# Designing a minibinder for a bacterial SRPBCC family protein

How does a helical protein grip a surface that is partly oily, partly charged and partly exposed backbone? Our site, on a bacterial SRPBCC family protein, poses this problem. It combines a helix bearing nonpolar side chains and a lysine, several proline-rich loops, and strands with aspartates nearby. A binder has to cover the nonpolar surface without leaving polar groups buried and unpaired.

Target sequence: MPNARMQVTLNADAADVWKVVGPFDAIQTWHPAIGKAELSKDGQRRTLHMPDGSTSVERIVTYDDAAMQYRYAIVDPGPPLKDMLATFTVMSLGGKTVLTWEADFDAVPGAPVDKVKAMLEHIFGAAKPWLVERFGAA

Starting minibinder, 90 residues: MKIKLSEEERKKLDEILKEFFEVLDEVDAKESREEKFEKLLDVITKLAEQEVLPHFYLALFFNAAKYDLSKEEEKEALKKEILKVLKKLI

Structure prediction before any mutation:
């Protein structure tokens, strides 16, 4: 199964990083391409608002606060993705943080897998500058 | 939300949009679905590499599978959507 992955090491305690990035709607504060994110009443879905007025709905598959990890899926059709499962992990390493954002996915029929992978890695990587500025490079 | 662009940023965006519309106009019904999709994703990637409009490429990526570029009306619909999004942003 194709996989897209981003990892960054931050000069901060993992619990401090998780407090900022762990809430499911927090992505609107730390990702430059996401201007607005709204939680459903039960907290199990986030709606991402695009500049054209369209939306993308994502749902929690697992949320493990003790492990500082959540996994989520895209609910809506539209992106060139099929059966995507994303994993967002904050991990302590020697008093610093390793943040990993990855997705297992299939591309929709006709979509070049390598191009879809590269775009996902660009989307994940777009968060790095904010994270490094906020928490320090390690 | 409105974003102000410098003269240089506006010129660069115009060049990329011109390339994108040219790619859409040059899509041939005889090309494979994979070739058409690759052209679309290549232009979205170029937009994503620009620091000016980070929200713009995301909207295109999340809607990329909705368009059948073998159909002229869908090419025109995509051009109109791009221009509509830009009007909201700048």
């Amino acid at each position: 199964m194709p996989n897209a992955r981003m990892q960054v090491t931050l000069n901060a305690d993992a619990a401090d990083v998780w407090k900022v990035v762990g809430p499911f709607d927090a992505i609107q504060t730390w990702h430059p391409a996401i201007g607005k994110a709204e939680l459903s009443k039960d907290g199990q879905r986030r709606t991402l608002h695009m500049p054209d007025g369209s939306t993308s709905v994502e749902r929690i598959v697992t949320y493990d606060d003790a492990a500082m990890q959540y996994r989520y899926a895209i609910v809506d059709p539209g992106p060139p993705l099929k059966d995507m499962l994303a994993t967002f992990t904050v991990m302590s390493l020697g008093g610093k943080t390793v943040l990993t954002w990855e997705a297992d996915f299939d591309a929709v029929p006709g979509a070049p897998v390598d191009k879809v992978k590269a775009m996902l890695e660009h989307i994940f990587g777009a968060a790095k500058p904010w994270l490094v500025e906020r928490f320090g490079a390690a | 939300m409105k974003i102000k662009l410098s003269e240089e940023e506006r010129k660069k965006l115009d060049e990329i949009l011109k390339e994108f519309f040219e790619v859409l106009d040059e899509v041939d019904a005889k090309e494979s679905r994979e070739e058409k999709f690759e052209k679309l994703l290549d232009v979205i990637t170029k937009l994503a590499e620009q620091e000016v409009l980070p929200h713009f490429y995301l909207a295109l990526f999340f809607n990329a599978a909705k368009y059948d570029l073998s159909k002229e009306e869908e090419k025109e619909a995509l051009k109109k959507e791009i221009l509509k999004v830009l009007k909201k942003l700048i």

All structures and outcomes here come from computation, so the verdicts reflect predicted interfaces and no measured affinity. Each variant is compared with the parent sequence, meaning the best design up to that point. Target residues are identified as such; all others belong to the binder.

## His55Glu

His55, in helix 3, hydrogen-bonds to the backbone of target Pro32 and packs against target Ala33, Ile34 and Pro51. Replacing it with glutamate is computed to be favorable, and this variant becomes the parent sequence.

Glu55 keeps the contacts with target Ala33 and Pro51, while its hydrogen bond goes to the backbone of target Gly35. A carboxylate is a good acceptor for a backbone NH, which may explain the gain.

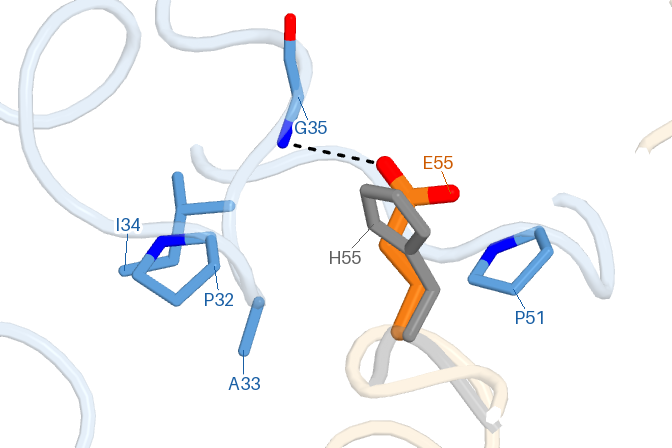
His55Glu beside target Pro32, Ala33, Ile34, Gly35 and Pro51, with the old side chain gray, the new one orange and target residues blue. Dashes in these pictures mark polar contacts in a single prediction; the text follows the consensus of the predictions, so the two can differ.

## Phe62Met and Glu72Pro

Phe62, in helix 3, rests on target Met50, Ser56 and Pro79, while Glu72, in helix 4, has no lasting contact with the target. With methionine and proline in their places, the design ranks about the same, and the parent sequence stays.

Met62 retains target Met50 and Pro79, Pro72 remains off the interface, and Lys84 gains a hydrogen bond to the backbone of target Asp52. Both mutations could be neutral, or their effects could cancel.

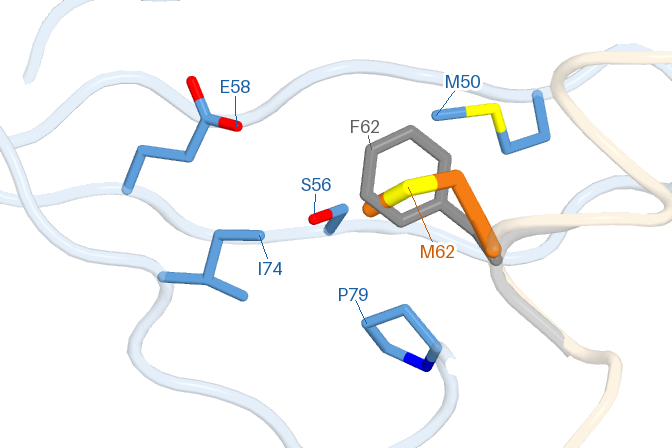
Phe62Met with target Met50, Ser56, Glu58, Ile74 and Pro79.

## Lys66Arg

Lys66, in helix 3, lies against target Gly78. Arginine keeps its positive charge but ends in a broader group. The variant ranks far lower and is dropped.

The model cannot place this binder with confidence, so there are no new contacts to explain the loss. Even a conservative mutation can upset a prediction.

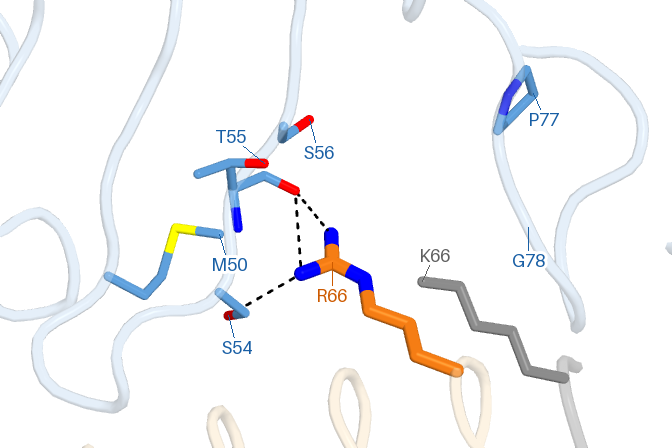
Lys66Arg with target Met50, Ser54, Thr55, Ser56, Pro77 and Gly78.

## Val85Arg

Val85, in helix 4, touches target Pro51 and Asp52. Arginine here makes the design much less likely to bind, by the model, so valine stays.

No reliable bound arrangement emerges, leaving the cause unknown. A nearby aspartate evidently does not guarantee that adding a positive charge will help.

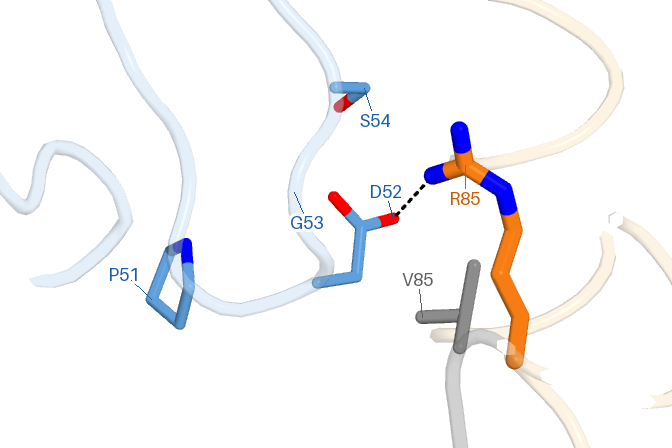
Val85Arg with target Pro51, Asp52, Gly53 and Ser54.

## Lys66Glu

This mutation reverses the charge of the side chain lying against target Gly78. It is computed to be strongly unfavorable and is discarded.

The binder's placement is again uncertain. Repulsion from target Asp76 is conceivable, but charge alone cannot explain both results at this position, since arginine also fares badly in this parent sequence.

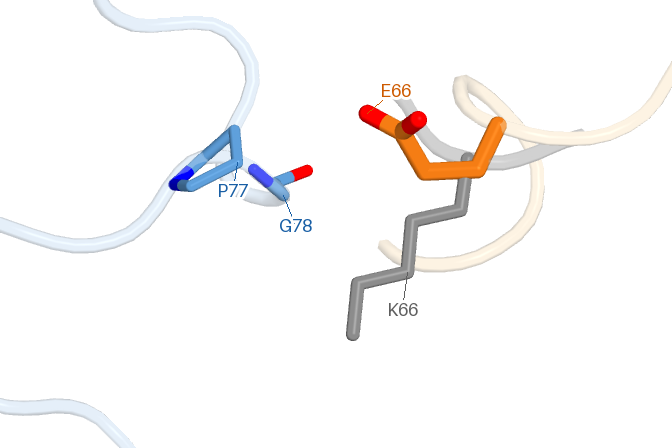
Lys66Glu near target Pro77 and Gly78, with the variant laid onto the earlier design's pose.

## Ile44Leu and Ala59Ile

Ile44, in helix 2, packs against target Met119, and Ala59, in helix 3, only grazes target Met50 and Pro51. One mutation moves a branch point and the other adds bulk. Together they rank far lower, and neither is kept.

The model finds no convincing way to dock the variant. Crowding is possible, but we cannot assign the damage to either mutation from this pair.

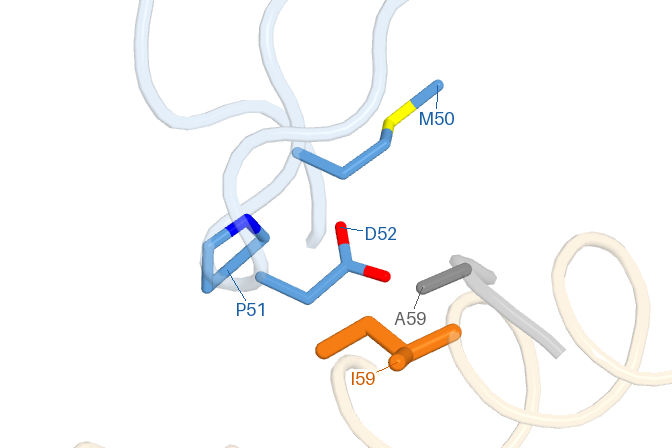
Ala59Ile with target Met50, Pro51 and Asp52.

## Phe62Met

Now the ring that rests on target Met50, Ser56 and Pro79 is replaced by methionine with no accompanying mutation. The modelled interface improves, and Met62 joins the parent sequence.

Methionine keeps target Met50 and Pro79 and releases target Ser56, while Ala59 now packs against target Met50. A slimmer, flexible side chain may let helix 3 settle more closely. In hindsight, Glu72Pro probably offset this benefit, perhaps because proline tends to disturb helices.

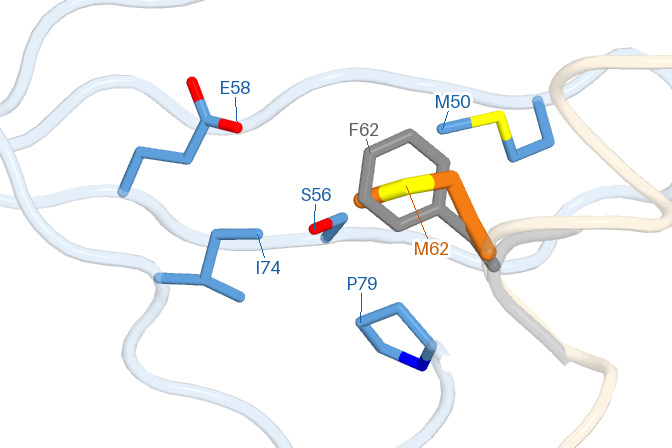
Phe62Met with target Met50, Ser56, Glu58, Ile74 and Pro79.

## Thr45Leu

Thr45, in helix 2, just brushes target Met119. Leucine is longer and has no hydroxyl group. The change is expected to enhance affinity and is carried forward.

Leu45 packs against target Ala118 and Met119, probably covering nonpolar surface that threonine reaches poorly. Its neighbors adjust too: Leu41 trades target Lys115 for target Pro80, Ala111 and Met119, while Ala48 loses target Met119.

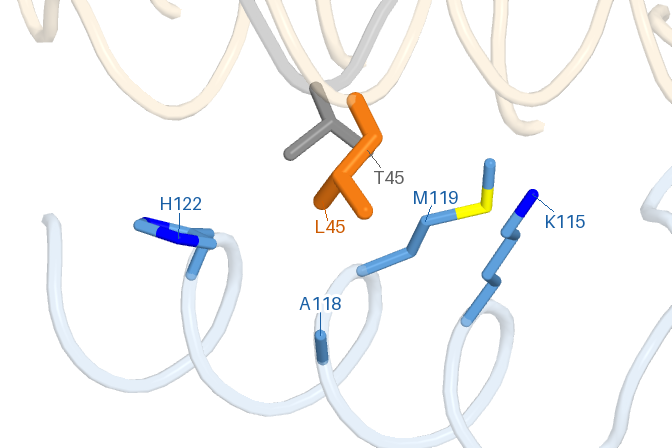
Thr45Leu with target Lys115, Ala118, Met119 and His122.

## Ala48Val

Ala48, further along helix 2, sits against target His122. With the larger valine, the design ranks far lower, so alanine remains.

There is no trustworthy complex to inspect. A reasonable inference is that the helices approach too closely here to admit a branched side chain.

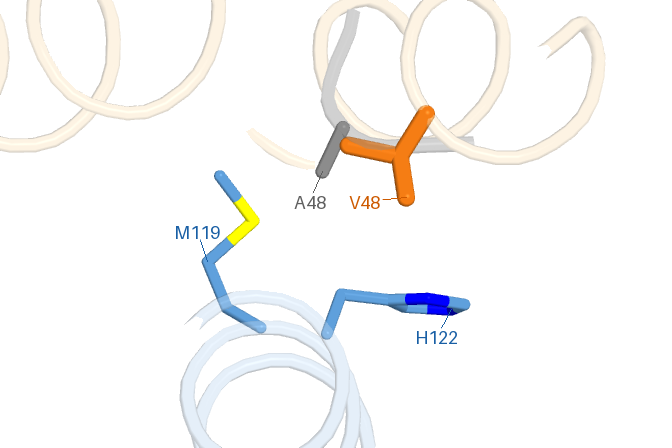
Ala48Val with target Met119 and His122.

## Glu49His and Ala64Tyr

Glu49, in helix 2, makes marginal contact with target His122. Ala64, in helix 3, forms a backbone-to-backbone hydrogen bond with target Gly78. When they become histidine and tyrosine, the modelled interface deteriorates sharply, and the pair is rejected.

His49 packs against target His122, but Tyr64 hardly reaches target Pro80, and its backbone hydrogen bond is gone. Despite new contacts elsewhere, Phe37 and Leu41 also lose some packing on target loops. These losses may be responsible, although neither mutation is isolated.

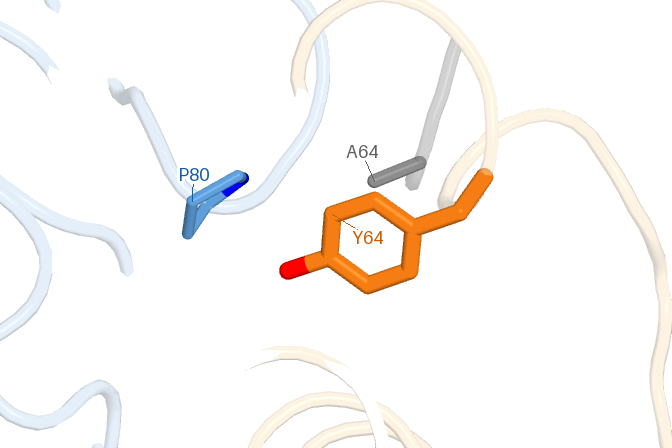
Ala64Tyr near target Pro80, with the old binder laid onto the new pose.

## Glu38Asp

Glu38, in helix 2, touches target Pro112 and forms a salt bridge with target Lys115. Shortening it to aspartate is computed to be roughly neutral, and the parent sequence keeps glutamate.

Asp38 preserves the salt bridge but gives up target Pro112, which Leu41 picks up. The charge seems to be more relevant here than the length of the side chain.

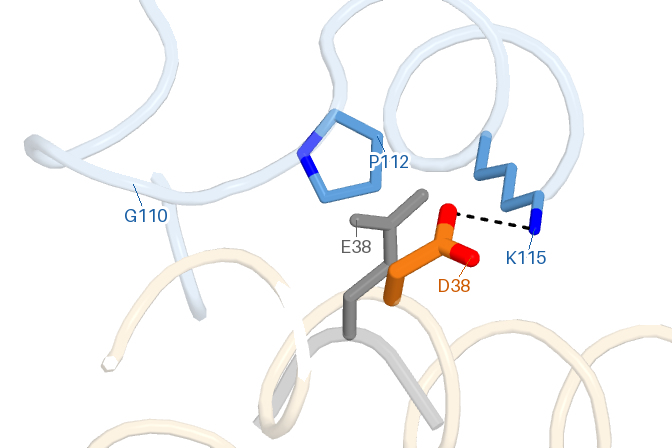
Glu38Asp with target Gly110, Pro112 and Lys115.

## Phe37His and Phe61Val

Phe37, in helix 2, covers target Val108, Gly110 and Ala111. Phe61, in helix 3, nestles among target Pro79, Pro80, Leu81, Met119, Leu120 and Ile123. Substituting histidine and valine is expected to reduce affinity greatly, and both phenylalanines stay.

The binding position becomes uncertain. Valine would plausibly leave a cavity, and histidine is more polar than the ring it replaces, but their separate effects are unknown.

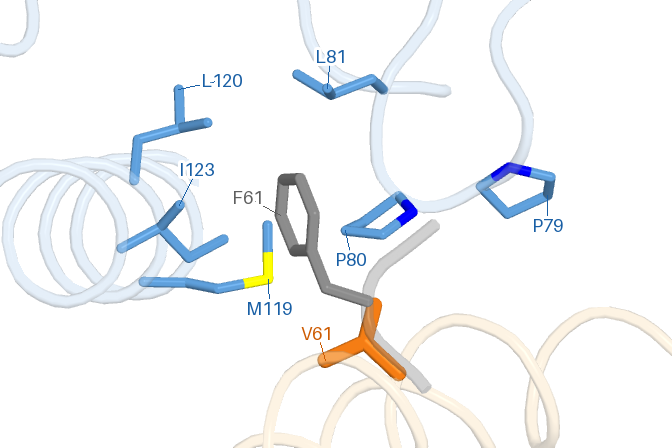
Phe61Val with target Pro79, Pro80, Leu81, Met119, Leu120 and Ile123.

## Lys66Arg and Val85Arg

Lys66 still touches target Gly78, and Val85 still touches target Pro51 and Asp52. Both now become arginine in a parent sequence containing Met62 and Leu45. The variant ranks higher, and both mutations are adopted.

The binder shifts on the target. Arg66 forms a salt bridge with target Asp76, hydrogen-bonds to the backbone of target Thr55 and packs against target Pro77. Arg85 pairs with target Asp52 and lies along target Gly53 and Ser54. Meanwhile, Met1 and Ile3 reach target Gly35 and Pro51, respectively, and Phe37 moves to target Pro112.

Each arginine alone ranks far lower in the earlier background. Together they may support an arrangement that neither can hold alone, though Met62 and Leu45 could also be what makes it accessible.

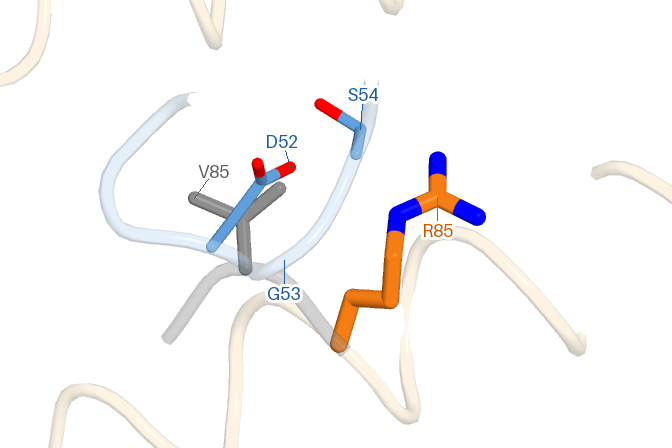
Val85Arg with target Asp52, Gly53 and Ser54, with the old binder laid onto the new pose.

## Ala59Ile

Ala59 now packs against target Met50. Isoleucine, introduced here on its own, is computed to be highly unfavorable and is not retained.

Ile59 contacts target Asp52 instead, and Met1 and Ile3 lose their hold on the target. The extra bulk probably displaces the binder. This fits the earlier result with Ile44Leu, without showing that Leu44 is harmless.

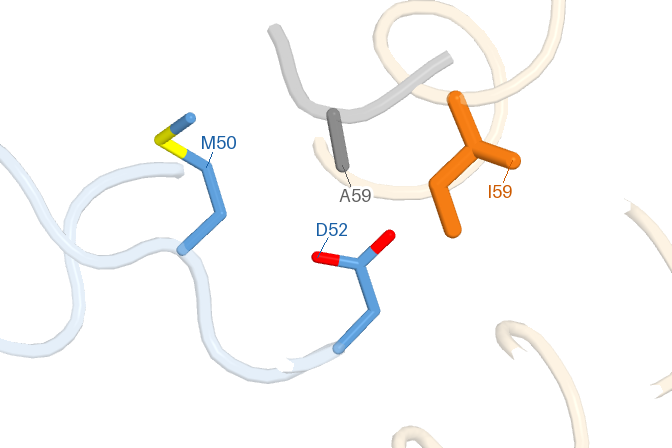
Ala59Ile with target Met50 and Asp52.

## Asp14Glu

Asp14, in helix 1, has no persistent target contact. Lengthening it to glutamate leaves the ranking essentially unchanged, and the parent sequence stands.

Glu14 also stays clear of the target, and only a few contacts vary elsewhere. Little effect is unsurprising when a mutation preserves charge away from the interface.

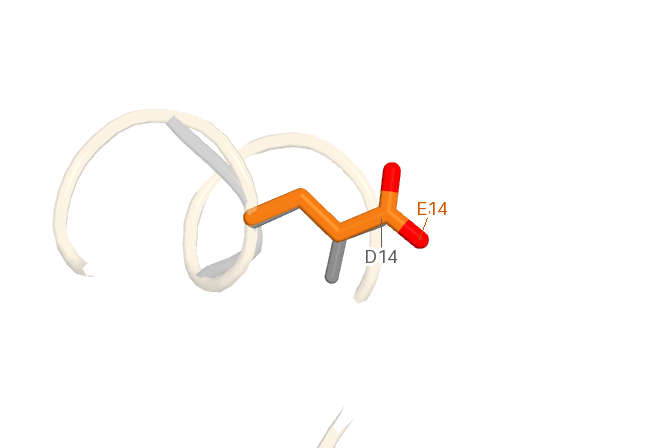
Asp14Glu, with no target residue close enough to be drawn.

## Tyr57Trp

Tyr57, in helix 3, lies against target Met119, His122 and Ile123. With tryptophan's larger ring system, the design is far less likely to bind, by the model, so tyrosine stays.

Trp57 touches the same residues, so the local contacts do not explain the drop. Farther away, Met1 and Ile3 disengage and Phe37 changes partners, suggesting that the bigger ring disturbs how the whole binder sits.

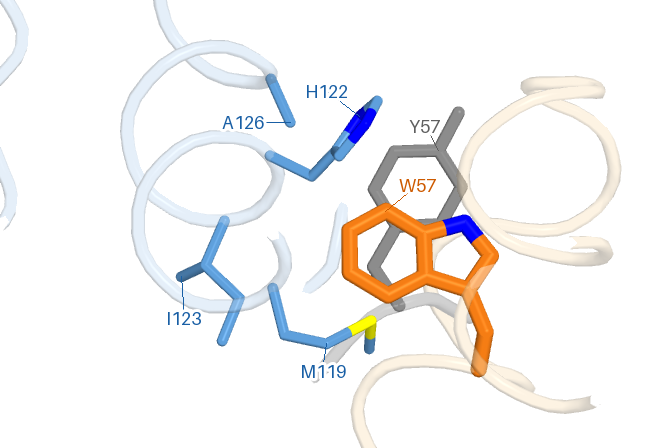
Tyr57Trp with target Met119, His122, Ile123 and Ala126.

## Phe37Met

In the shifted arrangement, Phe37 packs against target Pro112 and Val116. Methionine keeps the position nonpolar but removes the ring. The modelled interface deteriorates markedly, and the mutation is set aside.

Met37 lies against target Gly110 and Ala111 instead. Leu41 loses target Pro112, and the contacts of Met1 and Ile3 disappear. Phenylalanine's broad, rigid face may help hold helix 2 in place, which would also fit the poor result of the pair containing His37.

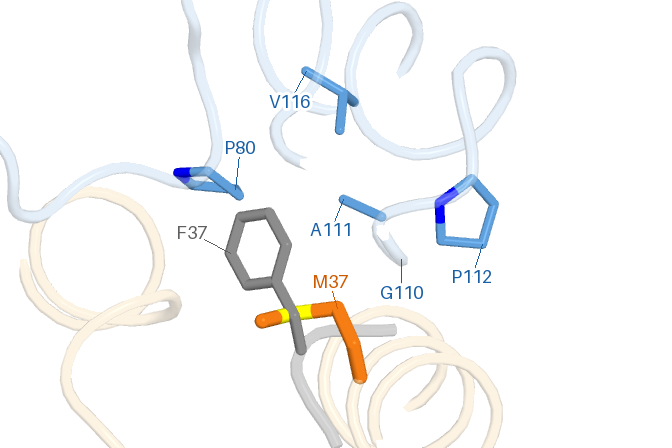
Phe37Met with target Pro80, Gly110, Ala111, Pro112 and Val116.

## What this target wants from a binder

The best design carries Thr45Leu, His55Glu, Phe62Met, Lys66Arg and Val85Arg. It ranks far higher than the starting design, and its interface is predicted with confidence.

Final sequence: MKIKLSEEERKKLDEILKEFFEVLDEVDAKESREEKFEKLLDVILKLAEQEVLPEFYLALFMNAARYDLSKEEEKEALKKEILKRLKKLI

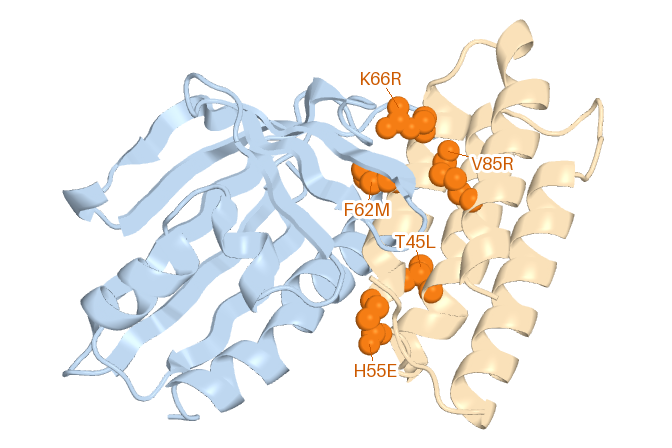
The final complex, with the target pale blue, the binder pale orange and side chains that differ from the start shown as orange spheres.

The predictions favor a closely fitted nonpolar center. Leu41, Ile44, Leu45, Tyr57, Leu58 and Phe61 cover the target helix from Lys115 to Ile123, with Phe37 against target Pro112 and Val116. Position 45 benefits from leucine's reach, position 37 prefers phenylalanine to methionine, and position 62 prefers flexible methionine beside target Met50. Positions 48 and 59 do best staying as small as alanine.

Around this center, the predictions favor complementary charges. Glu38 and Asp42 pair with target Lys115, and aspartate serves about equally well at 38. Arg66 and Arg85 meet target Asp76 and Asp52, but their benefit appears only as a pair, with Met62 and Leu45 present. Glutamate is preferred to histidine at 55, although in the final complex it packs against target Pro32 and no longer makes its earlier hydrogen bond.

The changes to avoid, by these predictions, are added bulk at 48, 57 or 59, removal of the ring at 37, and a negative charge at 66. Shrinking Phe61 and enlarging Ala64 also deserve caution, though each is tested only alongside another mutation.